The target is a GFA family protein from a Verrucomicrobiota bacterium.

Target sequence: MEIAGGCLCGGTRYVLKVAPFSLVDCHCHDCRRSCGAPCVTWGSVRRADLIIGGREPRKVAHAGRIRSFAACCGTHLFFEESSDSETIDVTIASLDDPAPFAPQKVIWLEDKLPWVVIDQSLPSFPRSSAEGESKKNKTEKVKKSYKGSNGIEK

Starting binder sequence: GKEELIEIMEELIEFLEKNGKFSGSMVNYLRNLVKYIKNDGDEVDDGVSPKELILRFIKFFIALVDSDSNYSKRAKKLKAKMEKFLSN

Modelled complex:
């Protein structure tokens, strides 16, 4: 069936029609501040694959990005690069059953708190990563990630 | 009206409990919302009316049933009842 999630109190619910992709642990400053947590696990879906019900989330614009919080209880639910981005990110921890959706890479290590331990077997990046570039040549000047505001990108 | 809305919500709650696939927090939230309406409550949070919020949950359920052909006949029947209510 569908992959369901929602906020702490149950007032905002959502369903993903497909499994989320681009599963990452983000350690950036903005993710830490917005969630009150040392890092956040994100997964992406296309907008058409996300169905939201109940209380409409509150959107907060910051540094050109949009973060959605449950208006009823404050749970951080979604992240968008812009209001018209093709994909939307979901906090994996807000799923009813998050266990199958472990992160596949770690981003923004330069903002990682020193007491946080990471899975050393996962690919890790000082900042965001560029999707689909894991096979790229090792060059000194090649940027591996999309540049955006402080720590929001994957 | 109000009585029909409450009946639809109680059917939804019963379906969700028996289905077992939705979180208990959603079921508990809907129960409290029905209690608000039965007690003539005016607001839930930030000025959102209980009736408006119930309508959003009804539309959410309709969208879920429409998104997946594998929903039961019982779910499709409840969806049809909801659609009739919304058309009034």
């Amino acid at each position: 069936m569908e992959i369901a999630g929602g906020c702490l109190c149950g007032g905002t619910r959502y369903v993903l029609k497909v499994a989320p992709f681009s599963l990452v642990d983000c350690h950036c400053h903005d993710c830490r501040r917005s969630c009150g947590a040392p890092c956040v696990t994100w997964g992406s879906v296309r907008r058409a694959d996300l169905i939201i019900g109940g209380r409409e989330p509150r959107k907060v614009a910051h540094a050109g990005r949009i973060r959605s919080f449950a208006a009823c209880c404050g749970t951080h639910l979604f992240f968008e690069e812009s209001s018209d981005s093709e994909t939307i990110d979901v906090t994996i921890a807000s799923l009813d059953d998050p266990a199958p959706f472990a992160p596949q890479k770690v981003i923004w290590l330069e903002d990682k708190l020193p007491w946080v331990v990471i899975d050393q077997s996962l690919p890790s990046f000082p900042r965001s990563s560029a999707e689909g570039e894991s096979k790229k040549n090792k060059t000194e000047k090649v940027k591996k990630s999309y540049k955006g505001s402080n720590g929001i990108e994957k | 009206g109000k009585e029909e809305l409450i009946e639809i919500m109680e059917e939804l709650i019963e379906f969700l409990e028996k289905n077992g696939k939705f979180s208990g927090s959603m079921v508990n939230y809907l129960r409290n919302l029905v209690k608000y309406i039965k007690n003539d409550g005016d607001e839930v949070d930030d000025g959102v009316s209980p009736k408006e919020l119930i309508l959003r949950f009804i539309k959410f359920f309709i969208a879920l049933v429409d998104s997946d052909s594998n929903y039961s006949k019982r779910a499709k029947k409840l969806k049809a009842k909801m659609e009739k209510f919304l058309s009034n």

Every structure here was modeled, and every binding outcome is a prediction drawn from those models rather than a measurement.

## Mutant 1

The binder received alanine in place of Met26, which packed against target Arg13 from helix 2, and valine in place of Gly41, a loop residue without steady target contact. Predicted binding improved, and this became the parent sequence. Ala26 still touched Arg13, now joined by binder Phe22 and Phe57, although binder Asp46 lost its salt bridge to target Arg55. Trimming the methionine may have let the rings approach, but Val41 could also have contributed.

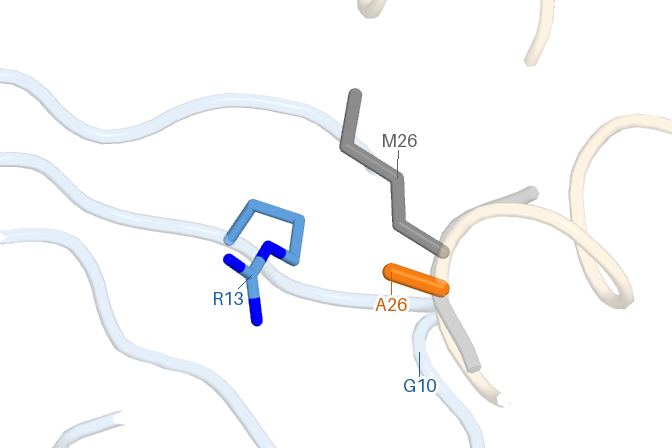
Alanine in place of Met26 near target Gly10 and Arg13, with the old side chain gray, the new one orange and target residues blue. Each close-up shows one of several predicted models, with close polar atoms joined by dashes; some don't hold up in repeat predictions, and the text doesn't count them.

## Mutant 2

Asparagine replaced Arg56, histidine replaced Phe57 and serine replaced Asp68. In helix 3, Arg56 had hydrogen-bonded to target Gly54's backbone and touched target Glu56, while Phe57 lay against target Arg13 and Gly54; Asp68, in a loop, sat near the like-charged target Glu2. The mutant scored below the parent sequence. Asn56 and His57 kept only their packing on Gly54, and Ser68 grazed Glu2. The lost contacts probably outweighed any relief of repulsion.

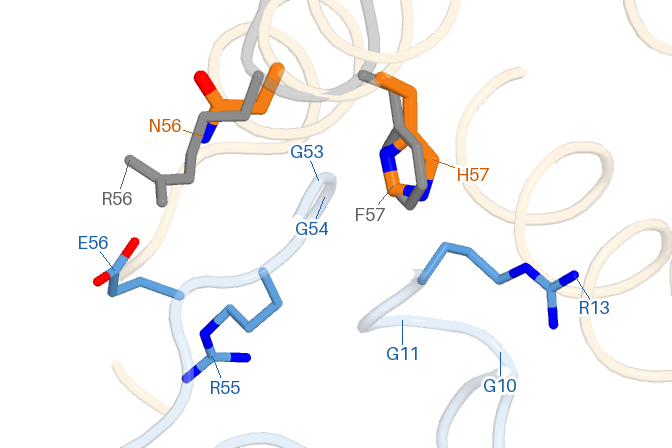
Asn56 and His57 substitutions near target Arg13, Gly54 and Glu56.

## Mutant 3

Asparagine in place of Arg56 and histidine in place of Phe57, both neighbors of target Gly54, were tried with Asp68 retained. Predicted binding was reduced. His57 hydrogen-bonded to target Gly11's backbone but again missed target Arg13. Evidently the serine was not needed for the previous decline.

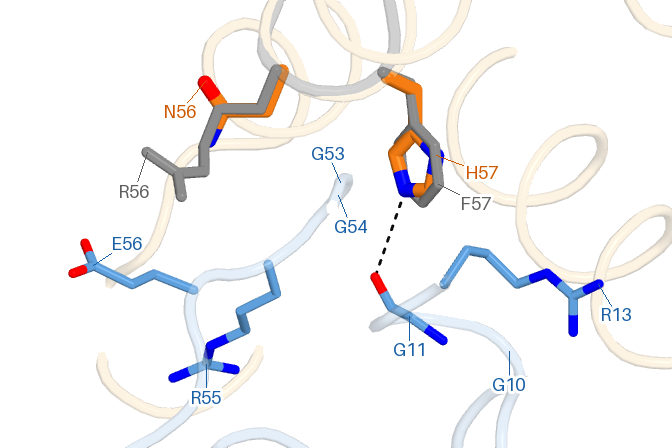
Asn56 and His57 substitutions near target Gly11, Arg13 and Gly54.

## Mutant 4

Glutamate in place of Gly47, a loop residue with no lasting target contact, accompanied histidine in place of Phe57, the ring on target Arg13 and Gly54. This pair scored far below the parent sequence. Glu47 found no partner and His57 touched only Gly54, though the contacts do not explain so large a drop.

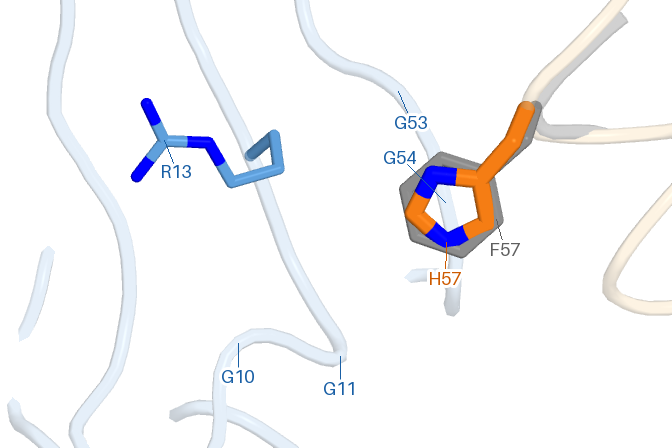
Histidine in place of Phe57 near target Arg13 and Gly54.

## Mutant 5

Leucine replaced Met9, which made no steady target contact from helix 1, alongside histidine for Phe57 (on target Arg13 and Gly54) and serine for Asp68 (near target Glu2). The model predicted reduced binding. Ser68 hydrogen-bonded to Glu2 and His57 to target Gly11's backbone, but binder Tyr71 lost its own bond to Glu2. Both position 57 and binder Phe22 left Arg13, suggesting that the new polar contacts were a poor trade for aromatic packing.

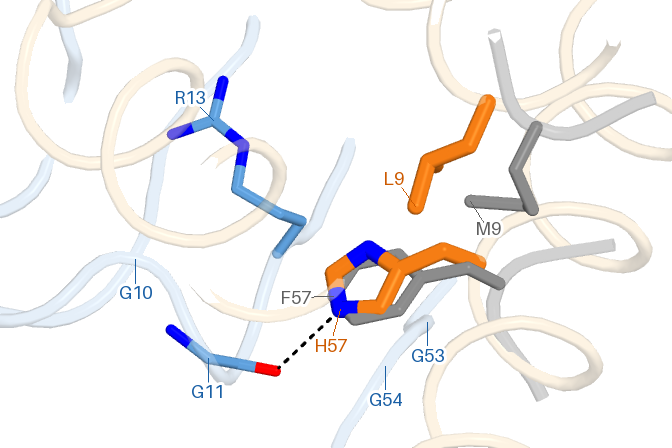
His57 and Leu9 substitutions, with target Gly11, Arg13 and Gly54.

## Mutant 6

Histidine in place of Phe57 was paired with tyrosine in place of Phe60. Both rings had touched target Arg13, and Phe60 also reached from helix 3 to target strand residues Tyr14, Ile51, Ile52 and Gly53. Predicted binding was sharply reduced, and no reliable complex emerged. Tyrosine's hydroxyl may be hard to bury there, although the histidine clouds the comparison.

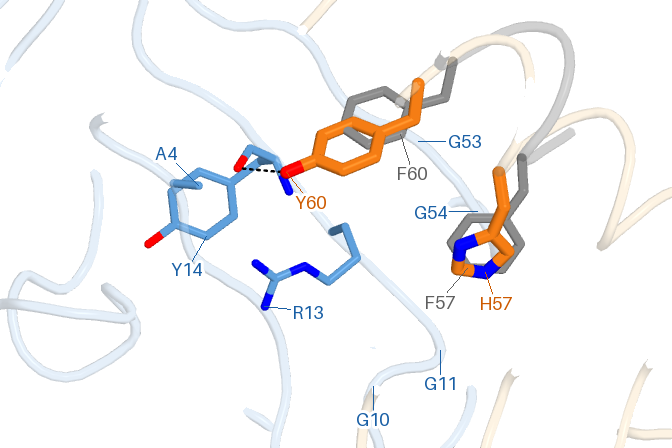
Tyr60 and His57 substitutions near target Arg13, Tyr14 and Gly53.

## Mutant 7

Valine replaced Phe22, a loop residue on target Arg13. Leucine replaced Asp45, whose backbone hydrogen-bonded to target Arg55, and phenylalanine replaced Leu53, which packed against that arginine from helix 3. The result scored far below the parent sequence, with no trustworthy placement. Disturbing the partners of both arginines at once was perhaps too much.

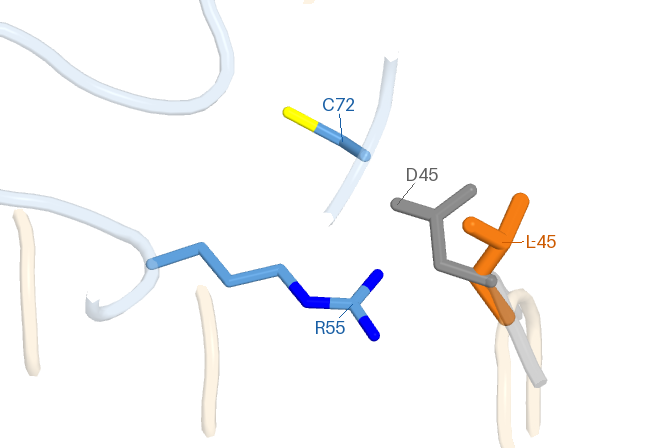
Leucine in place of Asp45 near target Arg55 and Cys72.

## Mutant 8

This mutant carried arginine in place of Lys21, a loop residue salt-bridged to target Glu2, and alanine in place of Leu53, which rested on target Arg55. Predicted binding was greatly reduced, and the docking became uncertain. Since arginine preserves the charge, the missing leucine bulk seemed the likelier cause, though neither was tested alone.

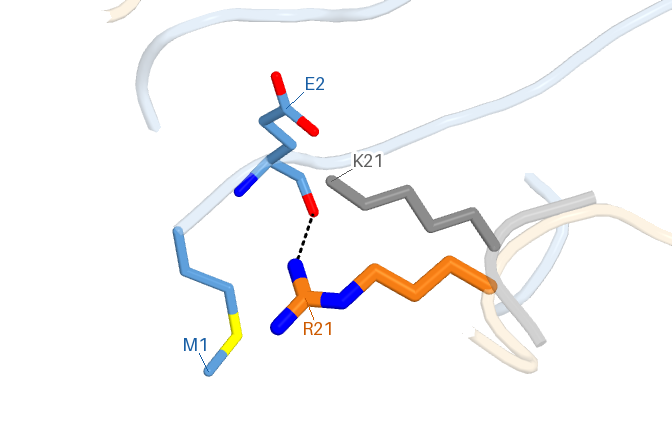
Arginine in place of Lys21 near target Met1 and Glu2.

## Mutant 9

Leucine took the place of Ala26, beside target Arg13, and tyrosine that of Phe60, on the target strands. The mutant scored well below the parent sequence and could not be positioned confidently. Leucine may have crowded Arg13, but the starting design had accommodated methionine there, so suspicion fell more on the tyrosine shared with mutant 6.

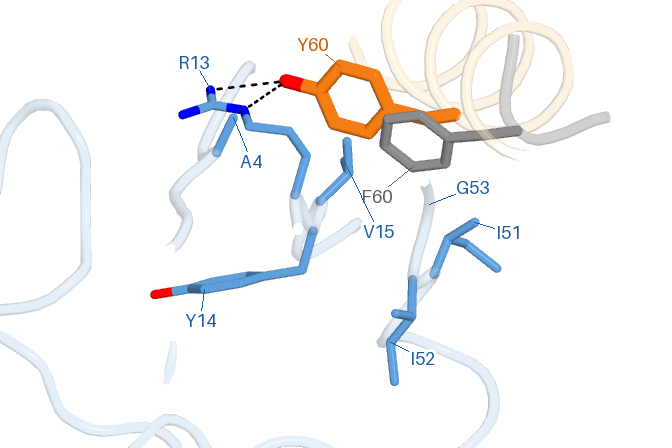
Tyrosine in place of Phe60 near target Arg13, Tyr14, Ile51 and Ile52.

## Mutant 10

Leucine replaced Tyr29, which covered the target's Cys9–Gly10–Gly11 loop from helix 2; isoleucine replaced Phe60 on the strands; and tyrosine replaced Asp68 near target Glu2. A large reduction in binding was predicted. Ile60 kept the strand contacts, and Tyr68 packed on target Met1 and Glu2 while hydrogen-bonding to the backbone of target Ile3 and Leu16. Leu29, however, scarcely reached the glycines. Their exposed backbone may suit a flat ring better than a branched chain.

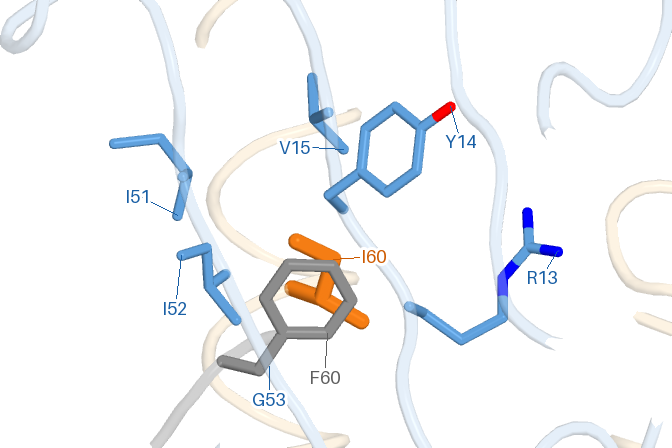
Isoleucine in place of Phe60 near target Arg13, Val15 and Ile51.

## Mutant 11

The substitutions were phenylalanine for Lys21, the partner of target Glu2; serine for Phe60 on the strands; and valine for Leu64, which lay against target Val15 and Ile51 from helix 3. Predicted binding was much reduced, without a dependable binding mode. Removing the charge and shrinking two hydrophobic side chains probably left too little to hold the binder.

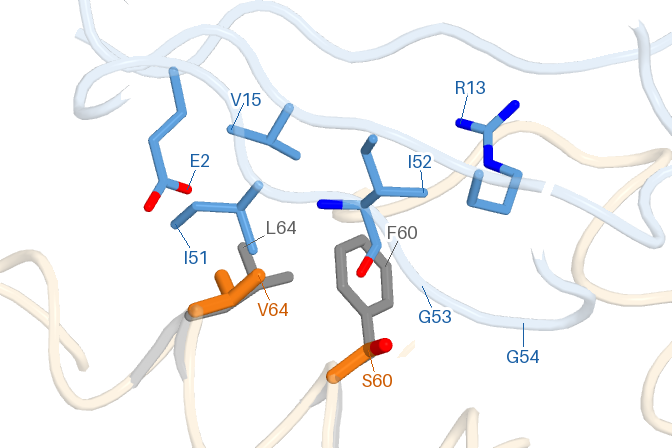
Ser60 and Val64 substitutions, overlaid on the parent's pose, near target Arg13, Val15 and Ile51.

## Mutant 12

Glutamate replaced Gly47, which had no steady partner; asparagine replaced Arg56, on target Gly54 and Glu56; and glutamate replaced Ala63, which only brushed target Ile51 from helix 3. This combination scored above the parent sequence and succeeded it. Glu47 formed a salt bridge with target Arg55, Asn56 kept the hydrogen bond to Gly54's backbone, and Glu63 packed on Ile51, presumably through its methylenes. Any of these could have helped. Glu47 and Asn56 had each appeared in poorer mutants, but always with His57, and without these polar contacts.

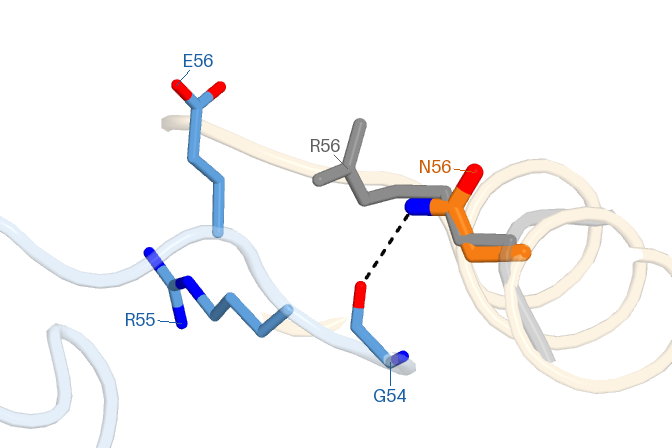
Asparagine in place of Arg56 near target Gly54, Arg55 and Glu56.

## Mutant 13

The new parent received histidine in place of Phe57, then touching target Gly11, Arg13 and Gly54, and lysine in place of Ser69, a loop residue lacking steady contact. Predicted binding was reduced. His57 retained only Gly54, and Lys69 engaged nothing, pointing to the loss of the larger, nonpolar ring.

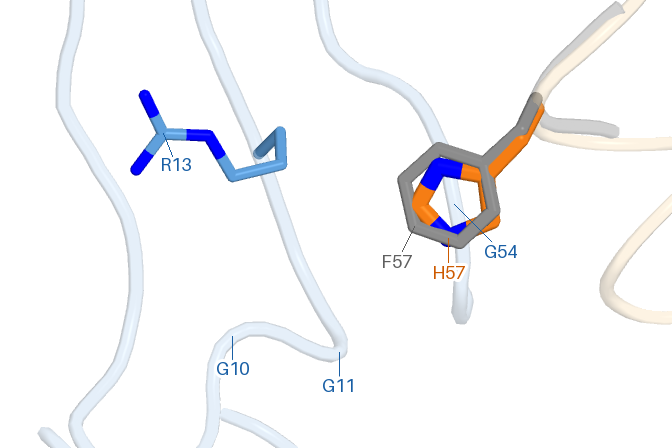
Histidine in place of Phe57 near target Gly11, Arg13 and Gly54.

## Mutant 14

Alanine replaced Phe22 (on target Arg13), histidine replaced Phe60 (on the strands) and tyrosine replaced Leu64 (on target Val15 and Ile51). The mutant scored far below the parent sequence, and its placement was unreliable. It plausibly suffered from both uncovering Arg13 and bringing polar groups onto a hydrophobic patch.

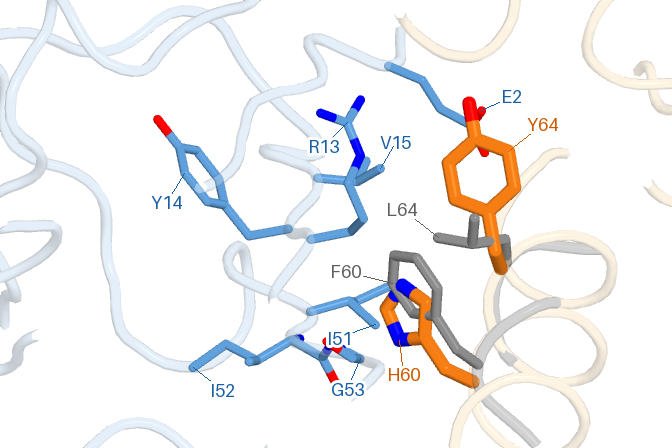
His60 and Tyr64 substitutions, overlaid on the parent's pose, near target Arg13, Val15 and Ile51.

## Mutant 15

Isoleucine in place of Lys21, salt-bridged to target Glu2, came with lysine in place of Arg31, uninvolved in helix 2, and histidine in place of Phe57, on target Gly11, Arg13 and Gly54. Predicted binding was steeply reduced. Ile21 merely skimmed target Ala4 and Asp96, and His57 kept only Gly54. The drop exceeded that of mutant 13, suggesting that the salt bridge mattered.

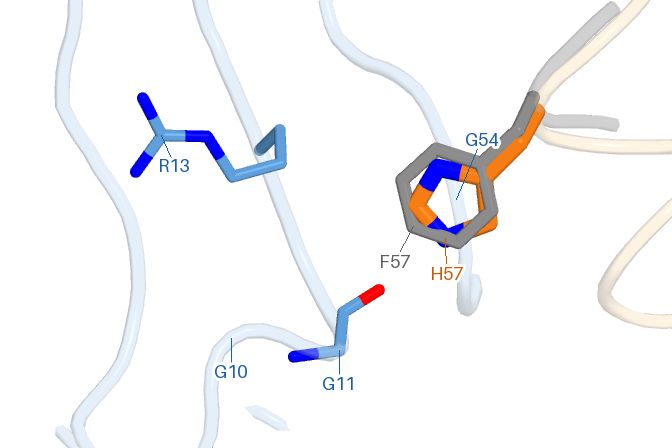
Histidine in place of Phe57 beside target Gly10, Gly11, Arg13 and Gly54.

## Mutant 16

Tryptophan replaced both Glu47, salt-bridged to target Arg55, and Ser67, which lightly touched target Glu2, Lys17 and Ile51 from helix 3. This mutant scored below the parent sequence. Trp67 packed against those residues and target Val15, but Trp47 made no steady contact and binder Tyr71 stopped packing on Glu2. The added bulk apparently did not repay those losses.

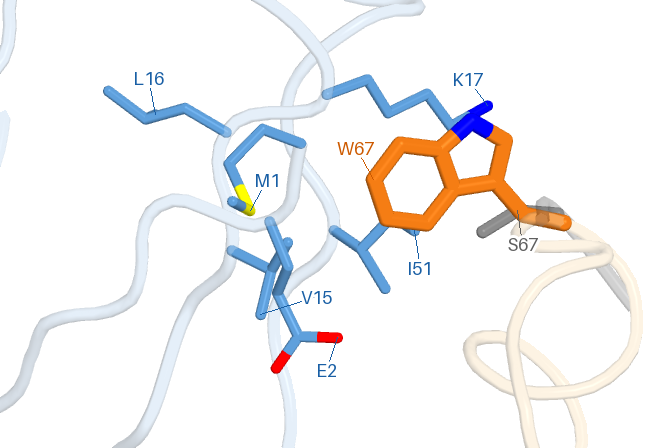
Tryptophan in place of Ser67 near target Glu2, Val15, Lys17 and Ile51.

## What this target favors

Mutant 12 was the best overall, carrying Ala26, Val41, Glu47, Asn56 and Glu63. It had a confidently modeled interface and scored far above the starting design.

Final binder sequence: GKEELIEIMEELIEFLEKNGKFSGSAVNYLRNLVKYIKNDVDEVDDEVSPKELILNFIKFFIELVDSDSNYSKRAKKLKAKMEKFLSN

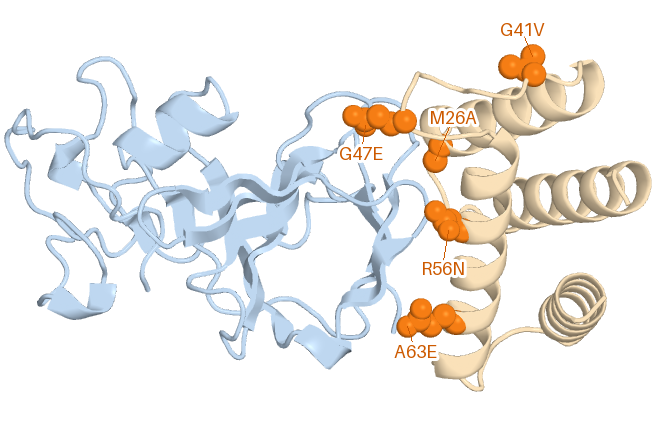
The whole final complex, with the target pale blue, the binder pale orange and side chains that differ from the start as orange spheres.

The predictions favored a hydrophobic center on the binder: Phe60 and Leu64 across the target strands, Phe22, Phe57 and a small Ala26 around target Arg13, and Tyr29 over the target's glycine-rich loop. At the edges they favored complementary charges, with binder Lys21 facing target Glu2, and binder Asp45 and Glu47 facing target Arg55, supported by Val48 and Leu53. Binder Asn56 supplied a hydrogen bond to target Gly54's backbone, and Glu63 reached target Ile51.

They argued against histidine at binder position 57, polar or smaller residues at 60, resizing Leu53, and trading salt bridges for hydrophobic bulk. Because substitutions always came in groups, these preferences are inferences, best supported for the repeatedly tested Phe57 and Phe60.